# Nanobody variants against a Bacillota mRNA interferase

Target, an mRNA interferase from Bacillota: MKRGEVYLADLSPVQGSEQGGKRPVVIIQNNVGNRHSPTVIVAAITGKINKAKIPTHVEISKEAYKLDMDSVILLEQIRTVDKTRLQEKLTYLDEDKMREVNEALKVSLELEPKKKRKKNKTNRK

Starting nanobody, numbered sequentially along the chain: QVQLQESGGGLVQAGGSLRLTCALSERIDSFDLLGWFRQPPGKEREFVASLMVRSGYTHYTDSVKGRFTISRDNAENTLYLQMNSLKTEDTAVYYCAAFTFGLRASEDYKEYWGQGTQVTVSS

Predicted starting complex, target first:
Amino acid sequence: MKRGEVYLADLSPVQGSEQGGKRPVVIIQNNVGNRHSPTVIVAAITGKINKAKIPTHVEISKEAYKLDMDSVILLEQIRTVDKTRLQEKLTYLDEDKMREVNEALKVSLELEPKKKRKKNKTNRK
Amino acid sequence: QVQLQESGGGLVQAGGSLRLTCALSERIDSFDLLGWFRQPPGKEREFVASLMVRSGYTHYTDSVKGRFTISRDNAENTLYLQMNSLKTEDTAVYYCAAFTFGLRASEDYKEYWGQGTQVTVSS
């Protein structure tokens, strides 16, 4: 199990706001922890149809990542789970997508953003 | 049929305050996340603030941190945006939004949007 790998996970409800059922998750824990811990930290993945840009969400294309539908990684929906909850590996995220995940995690956890070169982007609809 | 309606917009001088209100037709606890977005003149709609319904965790875009506060009243099914120390760059149409993430069985990802309320900050 490595950071950036996407697994099908069995997230049976325990209590409160915990989610249940089988759904994709991405491993966001560092690889030292992934090797040595019985648990991993994951972010939930769900299907997405609309264009809202939430800074804790990262979009993943079904074509680029061989998924059943276009999806979104929810970096505000993170959880520690036992490794036995992770079933089959579905795909993995490349370095460019993991950079987007890292930025969304910084936003979600109120970490300072990494220094960037001069900002000069034009946003389109 | 989920409906959201914003109110409380208007004209305010820079440095002033406004409180936006969003009335929801469904109970707040039926959603996963509530948020405020804005569309400045000639620009795309951008994120302002969000509130995770179950945890109460809030997040703000950098330009409004310390000036804006998102909150809710579950009994009144109402979301608020308190905007203090307003700047001319805060001028926009403000939208409230509610989200279900489809994280439970038989639940789908959905977004619900209000019609928007105009906020104009004059210098």
């Amino acid at each position: 199990m490595k950071r950036g790998e996407v697994y099908l996970a069995d997230l049976s409800p325990v209590q409160g706001s915990e989610q249940g059922g089988k759904r994709p998750v991405v491993i966001i824990q560092n690889n030292v922890g992934n090797r040595h811990s019985p648990t991993v930290i994951v972010a939930a993945i769900t299907g997405k149809i609309n264009k809202a840009k939430i800074p804790t969400h990262v979009e993943i294309s079904k074509e680029a990542y061989k998924l059943d539908m276009d999806s979104v990684i929810l970096l505000e929906q993170i959880r520690t789970v036992d490794k036995t909850r992770l079933q089959e590996k579905l795909t993995y995220l490349d370095e460019d997508k993991m950079r987007e995940v890292n930025e969304a995690l910084k936003v979600s956890l109120e970490l300072e953003p990494k220094k960037k070169r001069k900002k000069n982007k034009t946003n389109r609809k | 049929q989920v409906q959201l309606q914003e109110s409380g917009g208007g004209l305010v001088q820079a440095g002033g305050s406004l409180r936006l209100t969003c009335a929801l037709s469904e109970r707040i606890d039926s959603f996963d996340l509530l948020g405020w977005f804005r569309q400045p003149p000639g620009k795309e709609r951008e994120f302002v603030a969000s509130l995770m319904v179950r945890s109460g965790y809030t997040h703000y875009t950098d330009s409004v941190k310390g000036r804006f506060t998102i909150s809710r009243d579950n009994a009144e099914n109402t979301l608020y945006l308190q905007m203090n120390s307003l700047k001319t760059e805060d001028t926009a149409v403000y939208y409230c939004a509610a989200f279900t993430f489809g994280l439970r069985a038989s639940e789908d990802y959905k977004e619900y949007w209000g019609q928007g309320t105009q906020v104009t900050v004059s210098s």

All structures and binding effects described here are computed predictions, not laboratory measurements.

## CDR3 and the neighbouring loops

The first variant changes F to H at position 99 and L to W at position 103, and predicted affinity falls sharply from the starting baseline. In CDR3, F99 rests against target A52 and I54, while L103 fits among target Q19, A44, L74 and Q77. The variant cannot be placed reliably, so added polarity and excess bulk are only possible causes.

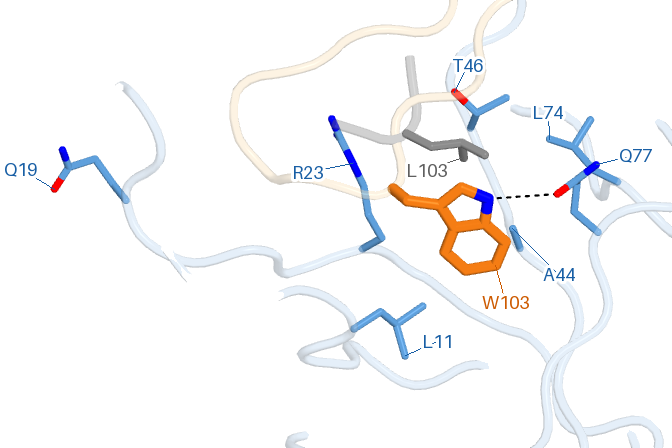
L to W at position 103, with the old side chain gray, the new one orange, and target residues including Q19, A44 and L74 blue. Each close-up shows one of several predicted models, with close polar atoms joined by dashes; the discussion ignores those that don't recur across predictions.

Changing F to S at position 101 and A to L at position 105 is predicted to be very harmful. The baseline's F101 touches target H57, L74, E76 and Q77, whereas A105 has no lasting partner. The new contacts are uncertain, but serine probably covers too little of this patch.

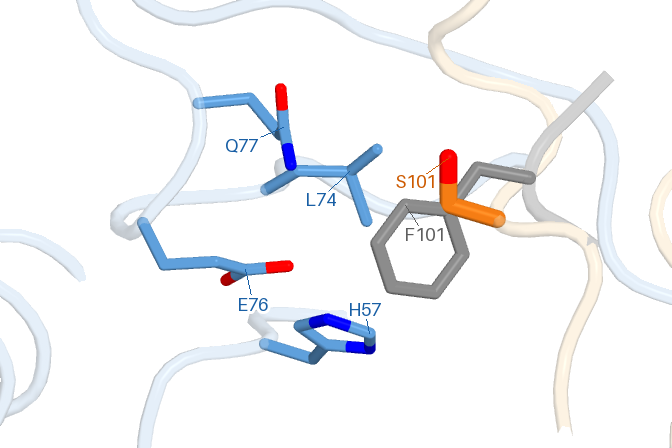
F to S at position 101, overlaid on the baseline pose near target H57, L74 and Q77.

With Y to F at position 57, L to N at position 103 and E to N at position 111, predicted affinity falls. Y57 in CDR2 originally meets target S108, and E111 hydrogen-bonds to the backbone of target A52. No dependable pose emerges, though asparagine may be too polar at 103 or too short at 111.

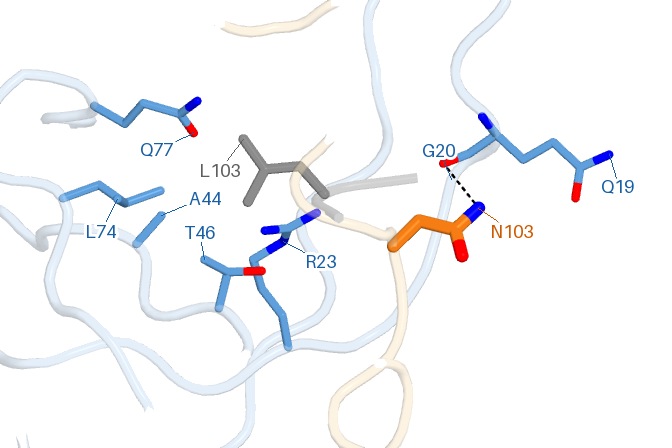
L to N at position 103, near target Q19, A44 and L74.

Combining F to I at position 99, F to N at position 101 and Y to Q at position 109 is predicted to impair binding. Three aromatic rings leave CDR3, including Y109 against target T46. The resulting geometry is unclear, but a polar residue at 101 plausibly suits target L74 poorly.

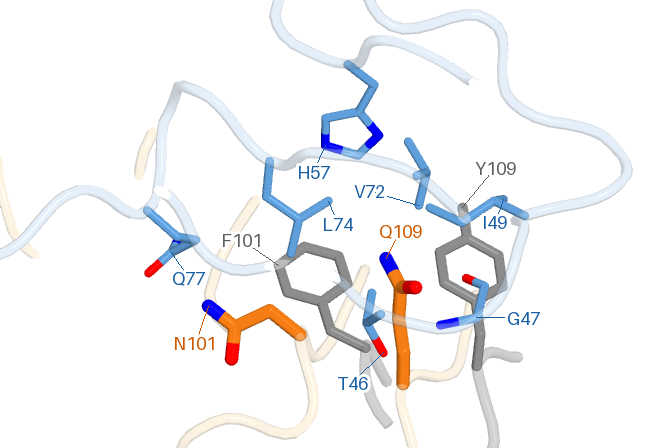
F to N at position 101 and Y to Q at position 109, near target T46 and L74.

Together, L to F at position 33, R to Y at position 54 and L to A at position 103 are predicted to destabilize the complex greatly. L33 in CDR1 and R54 in CDR2 only graze the target. Shortening the well-embedded L103 is therefore a reasonable suspect, although the variant's placement is unresolved.

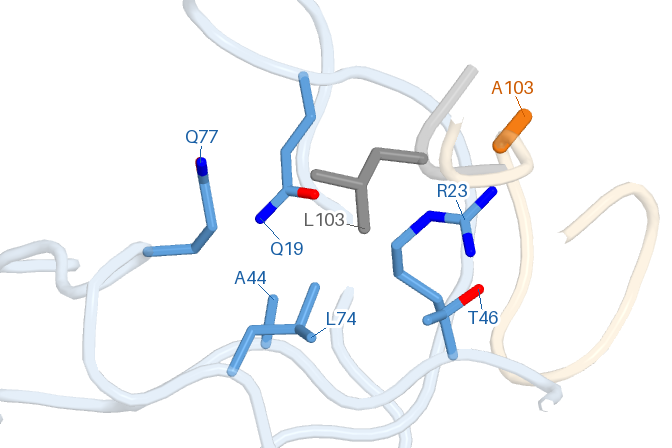
L to A at position 103, overlaid on the baseline pose near target Q19, A44 and L74.

Changing L to H at position 33, F to G at position 101 and G to F at position 102 is predicted to diminish binding severely. In the baseline, the backbones of 101 and 102 hydrogen-bond to target T46 and R23, respectively. Moving the ring along the loop may disturb both bonds, but no trustworthy structure confirms this.

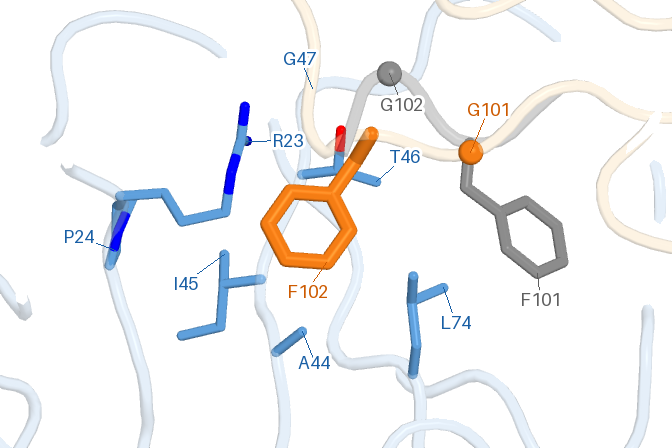
F to G at position 101 and G to F at position 102, overlaid on the baseline pose near target R23 and T46.

A variant with R to Q at position 54, F to I at position 99 and Y to F at position 109 is predicted to impair binding. It reshapes the side chain facing target A52 and I54 and removes a hydroxyl from the one facing target T46. Without a reliable pose, the cause remains open.

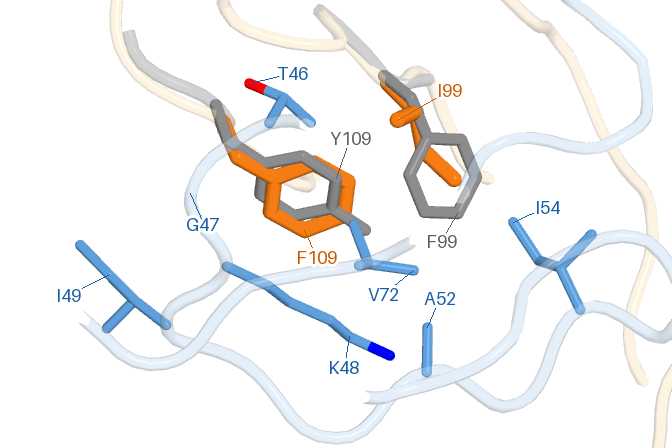
F to I at position 99 and Y to F at position 109, overlaid on the baseline pose near target T46, A52 and I54.

After F to Y at position 101, L to A at position 103 and Y to K at position 109, predicted affinity falls. Of the two side chains that share target L74, one gains a hydroxyl and the other shrinks. This may loosen the fit, though the new arrangement is uncertain.

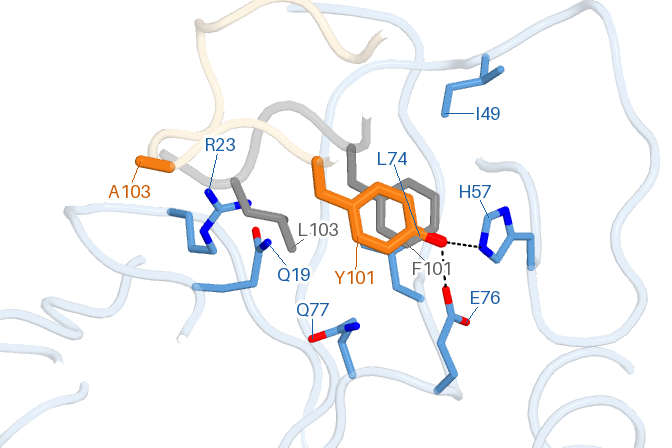
F to Y at position 101 and L to A at position 103, near target H57, L74 and Q77.

## CDR2 and the end of CDR3

Changing S to N at position 30 and M to D at position 52 is predicted to be harmful. S30 makes no persistent contact, but M52 lies against target E76. The variant's pose is doubtful, although repulsion between the two acidic side chains is plausible.

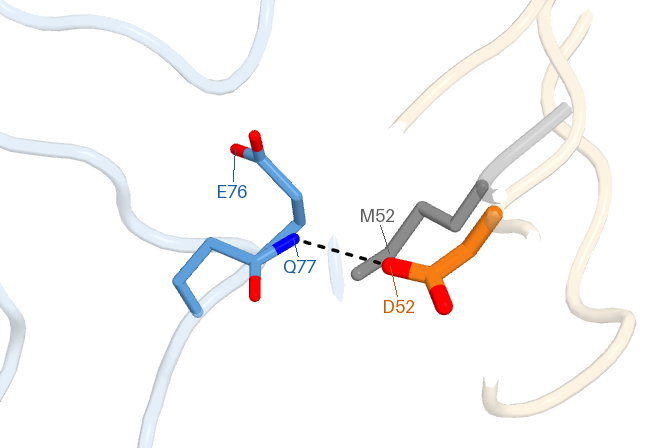
M to D at position 52, near target E76 and Q77.

Pairing M to D at position 52 with R to G at position 54 is predicted to destabilize the complex. R54 only brushes target S17 in the baseline, and the new contacts are again unresolved. The shared aspartate supports the repulsion idea without isolating it.

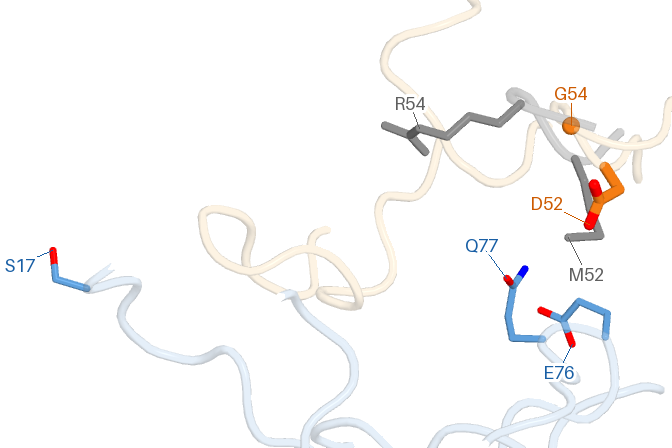
M to D at position 52 and R to G at position 54, near target S17 and E76.

With T to I at position 58 and E to R at position 111, predicted affinity falls steeply. T58 has no stable partner, whereas E111 touches target N50 and bonds to the backbone of target A52. The variant has no clear placement, but arginine probably cannot replace glutamate as a hydrogen-bond acceptor.

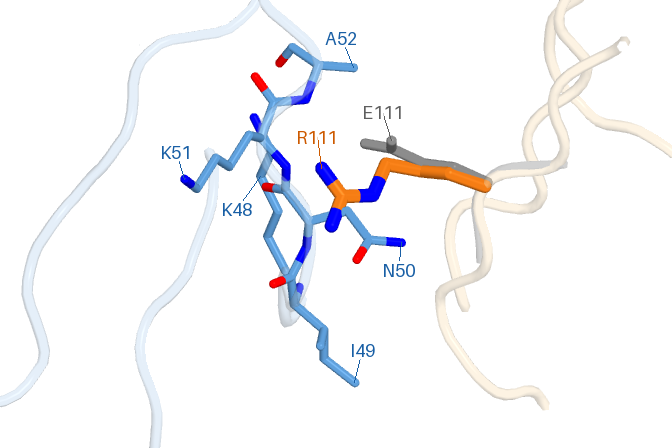
E to R at position 111, overlaid on the baseline pose near target N50, K51 and A52.

Changing Y to R at position 57, R to G at position 104 and Y to F at position 109 is predicted to impair binding greatly. The tyrosines contact target S108 and T46, and R104 skims target G16 to E18 and R23. Glycine might make CDR3 too flexible, but the uncertain pose offers no explanation.

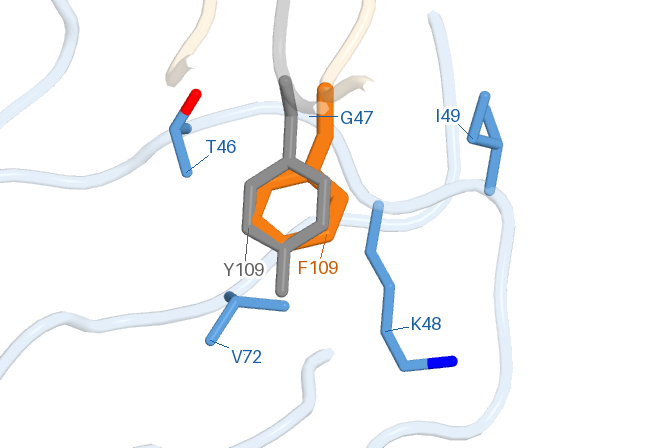
Y to F at position 109, near target T46, G47 and K48.

## The centre of CDR3, with CDR1 and CDR2

Changing L to I at position 33 and F to L at position 101 is predicted to improve binding, and both changes enter the baseline. I33 settles against target I54, which L33 only grazed. L101 gives up target H57 and E76 but keeps target L74, Q77 and the backbone bond to T46. A ring thus appears unnecessary at 101, though either change could supply the gain.

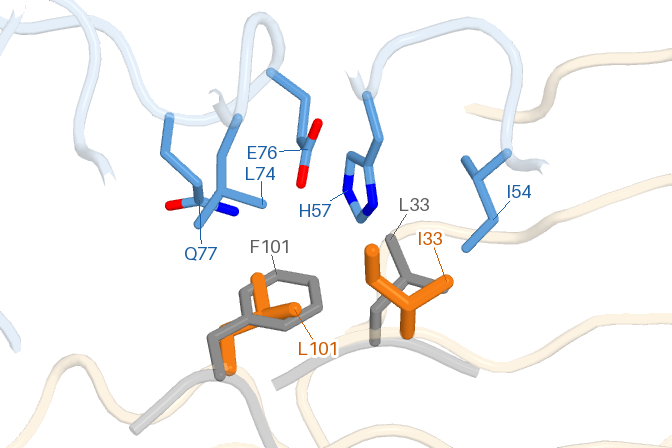
L to I at position 33 and F to L at position 101, near target I54, L74 and Q77.

With M to T at position 52, Y to V at position 57 and L to I at position 103, predicted affinity rises, and all three are carried forward. I103 retains target Q19 and Q77, loses L74, and forms a backbone-to-backbone hydrogen bond with target G20. The smaller T52 and V57 make only glancing contact, giving up Y57's bond to target E110 in the preceding baseline. Binder Y109 also leaves target T46. However, binder H59 gains hydrogen bonds to the backbone of target V107 and S108, perhaps because a trimmer CDR2 lets it approach this helix.

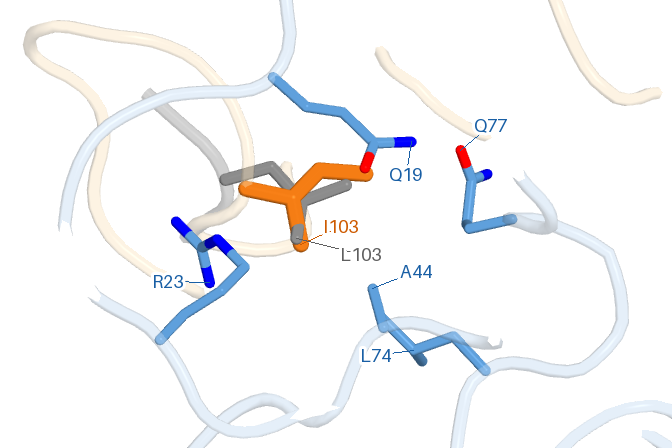
L to I at position 103, near target Q19, R23 and Q77.

Changing L to F at position 101 and G to E at position 102 is predicted to diminish binding sharply. F101 touches target A44, L74 and Q77, but E102 finds no steady partner, and the backbone bonds to target T46 and R23 disappear. The nanobody shifts, and its H59 loses its hydrogen bonds too. Since the starting design accommodates F101, replacing glycine is the likelier cause.

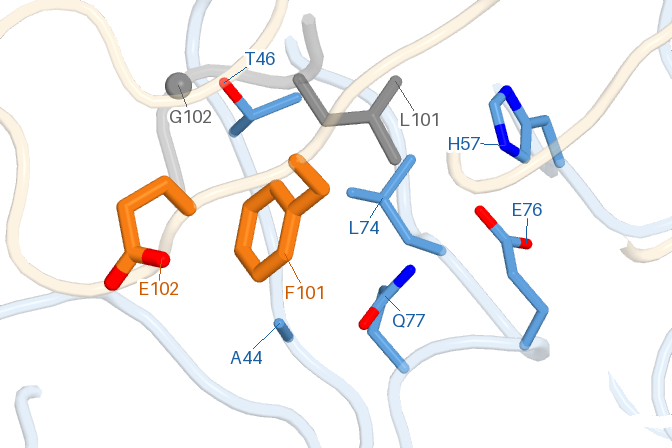
L to F at position 101 and G to E at position 102, near target A44, T46 and L74.

## Around the target segment from T46 to I54

Together, R to S at position 54, D to E at position 108 and Y to K at position 109 are predicted to be very harmful. In the current baseline, R54 hydrogen-bonds to target S17, Y109 leans on target K48, and D108 has no regular contact. Losing the S17 bond may matter, but the variant cannot be positioned with confidence.

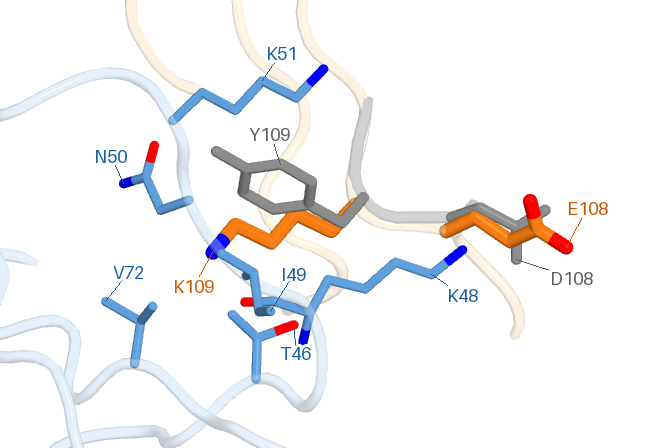
D to E at position 108 and Y to K at position 109, overlaid on the baseline pose near target T46 and K48.

After I to L at position 33, F to H at position 99 and G to L at position 102, predicted affinity falls far below the baseline. I33 and F99 both cover target I54, and G102 bonds to target R23. The new pose is unreliable, but histidine may be too polar for its patch, and leucine may crowd the glycine site.

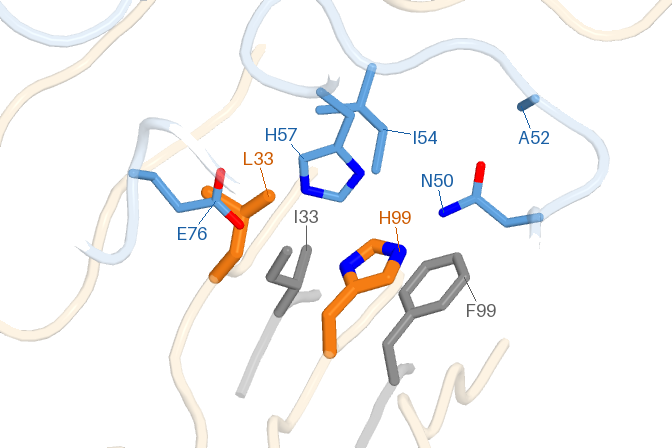
I to L at position 33 and F to H at position 99, near target A52, I54 and E76.

Changing F to L at position 99 and Y to K at position 109 is predicted to boost binding, and both changes are kept. L99 holds target A52 while releasing I54. K109 runs along target T46 and G47 and hydrogen-bonds to the backbone of target K48. Binder E111 adds contact with target I49 and a bond to the backbone of target N50, while binder W113 reaches target K51. Lysine at 109 also occurs in two unfavourable variants, so its value may depend on the accompanying changes.

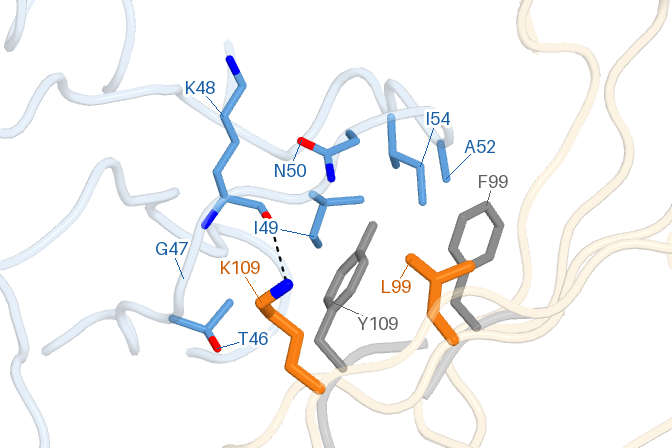
F to L at position 99 and Y to K at position 109, near target T46, K48 and A52.

## The whole interface

This last variant is the best overall, with predicted binding far better than at the start: QVQLQESGGGLVQAGGSLRLTCALSERIDSFDILGWFRQPPGKEREFVASLTVRSGVTHYTDSVKGRFTISRDNAENTLYLQMNSLKTEDTAVYYCAALTLGIRASEDKKEYWGQGTQVTVSS

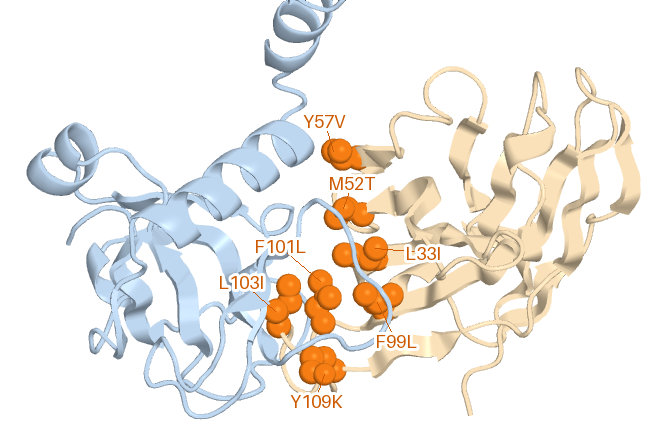
The final complex, with the target pale blue, the nanobody pale orange, and side chains that differ from the start as orange spheres.

The predictions favor an interface carried mainly by CDR3, with medium-sized aliphatic side chains: L99 against target A52, L101 against target L74 and Q77, and I103 against target R23 and Q77. The backbones of L101 and G102 anchor this loop to target T46 and R23. Polar side chains engage the target's backbone, with binder K109 and E111 along target K48 to A52, and binder H59 at target V107 and S108. Binder I33 and framework F37, F47 and W113 cover the target loop from K51 to P55, while compact residues suit binder positions 52 and 57.

The predictions disfavor replacing binder G102 or E111, and placing aspartate at 52, histidine or isoleucine at 99, or small or polar residues at 101 and 103. Tryptophan at 103 also fares poorly. Because every variant combines changes, these preferences are inferences from combinations.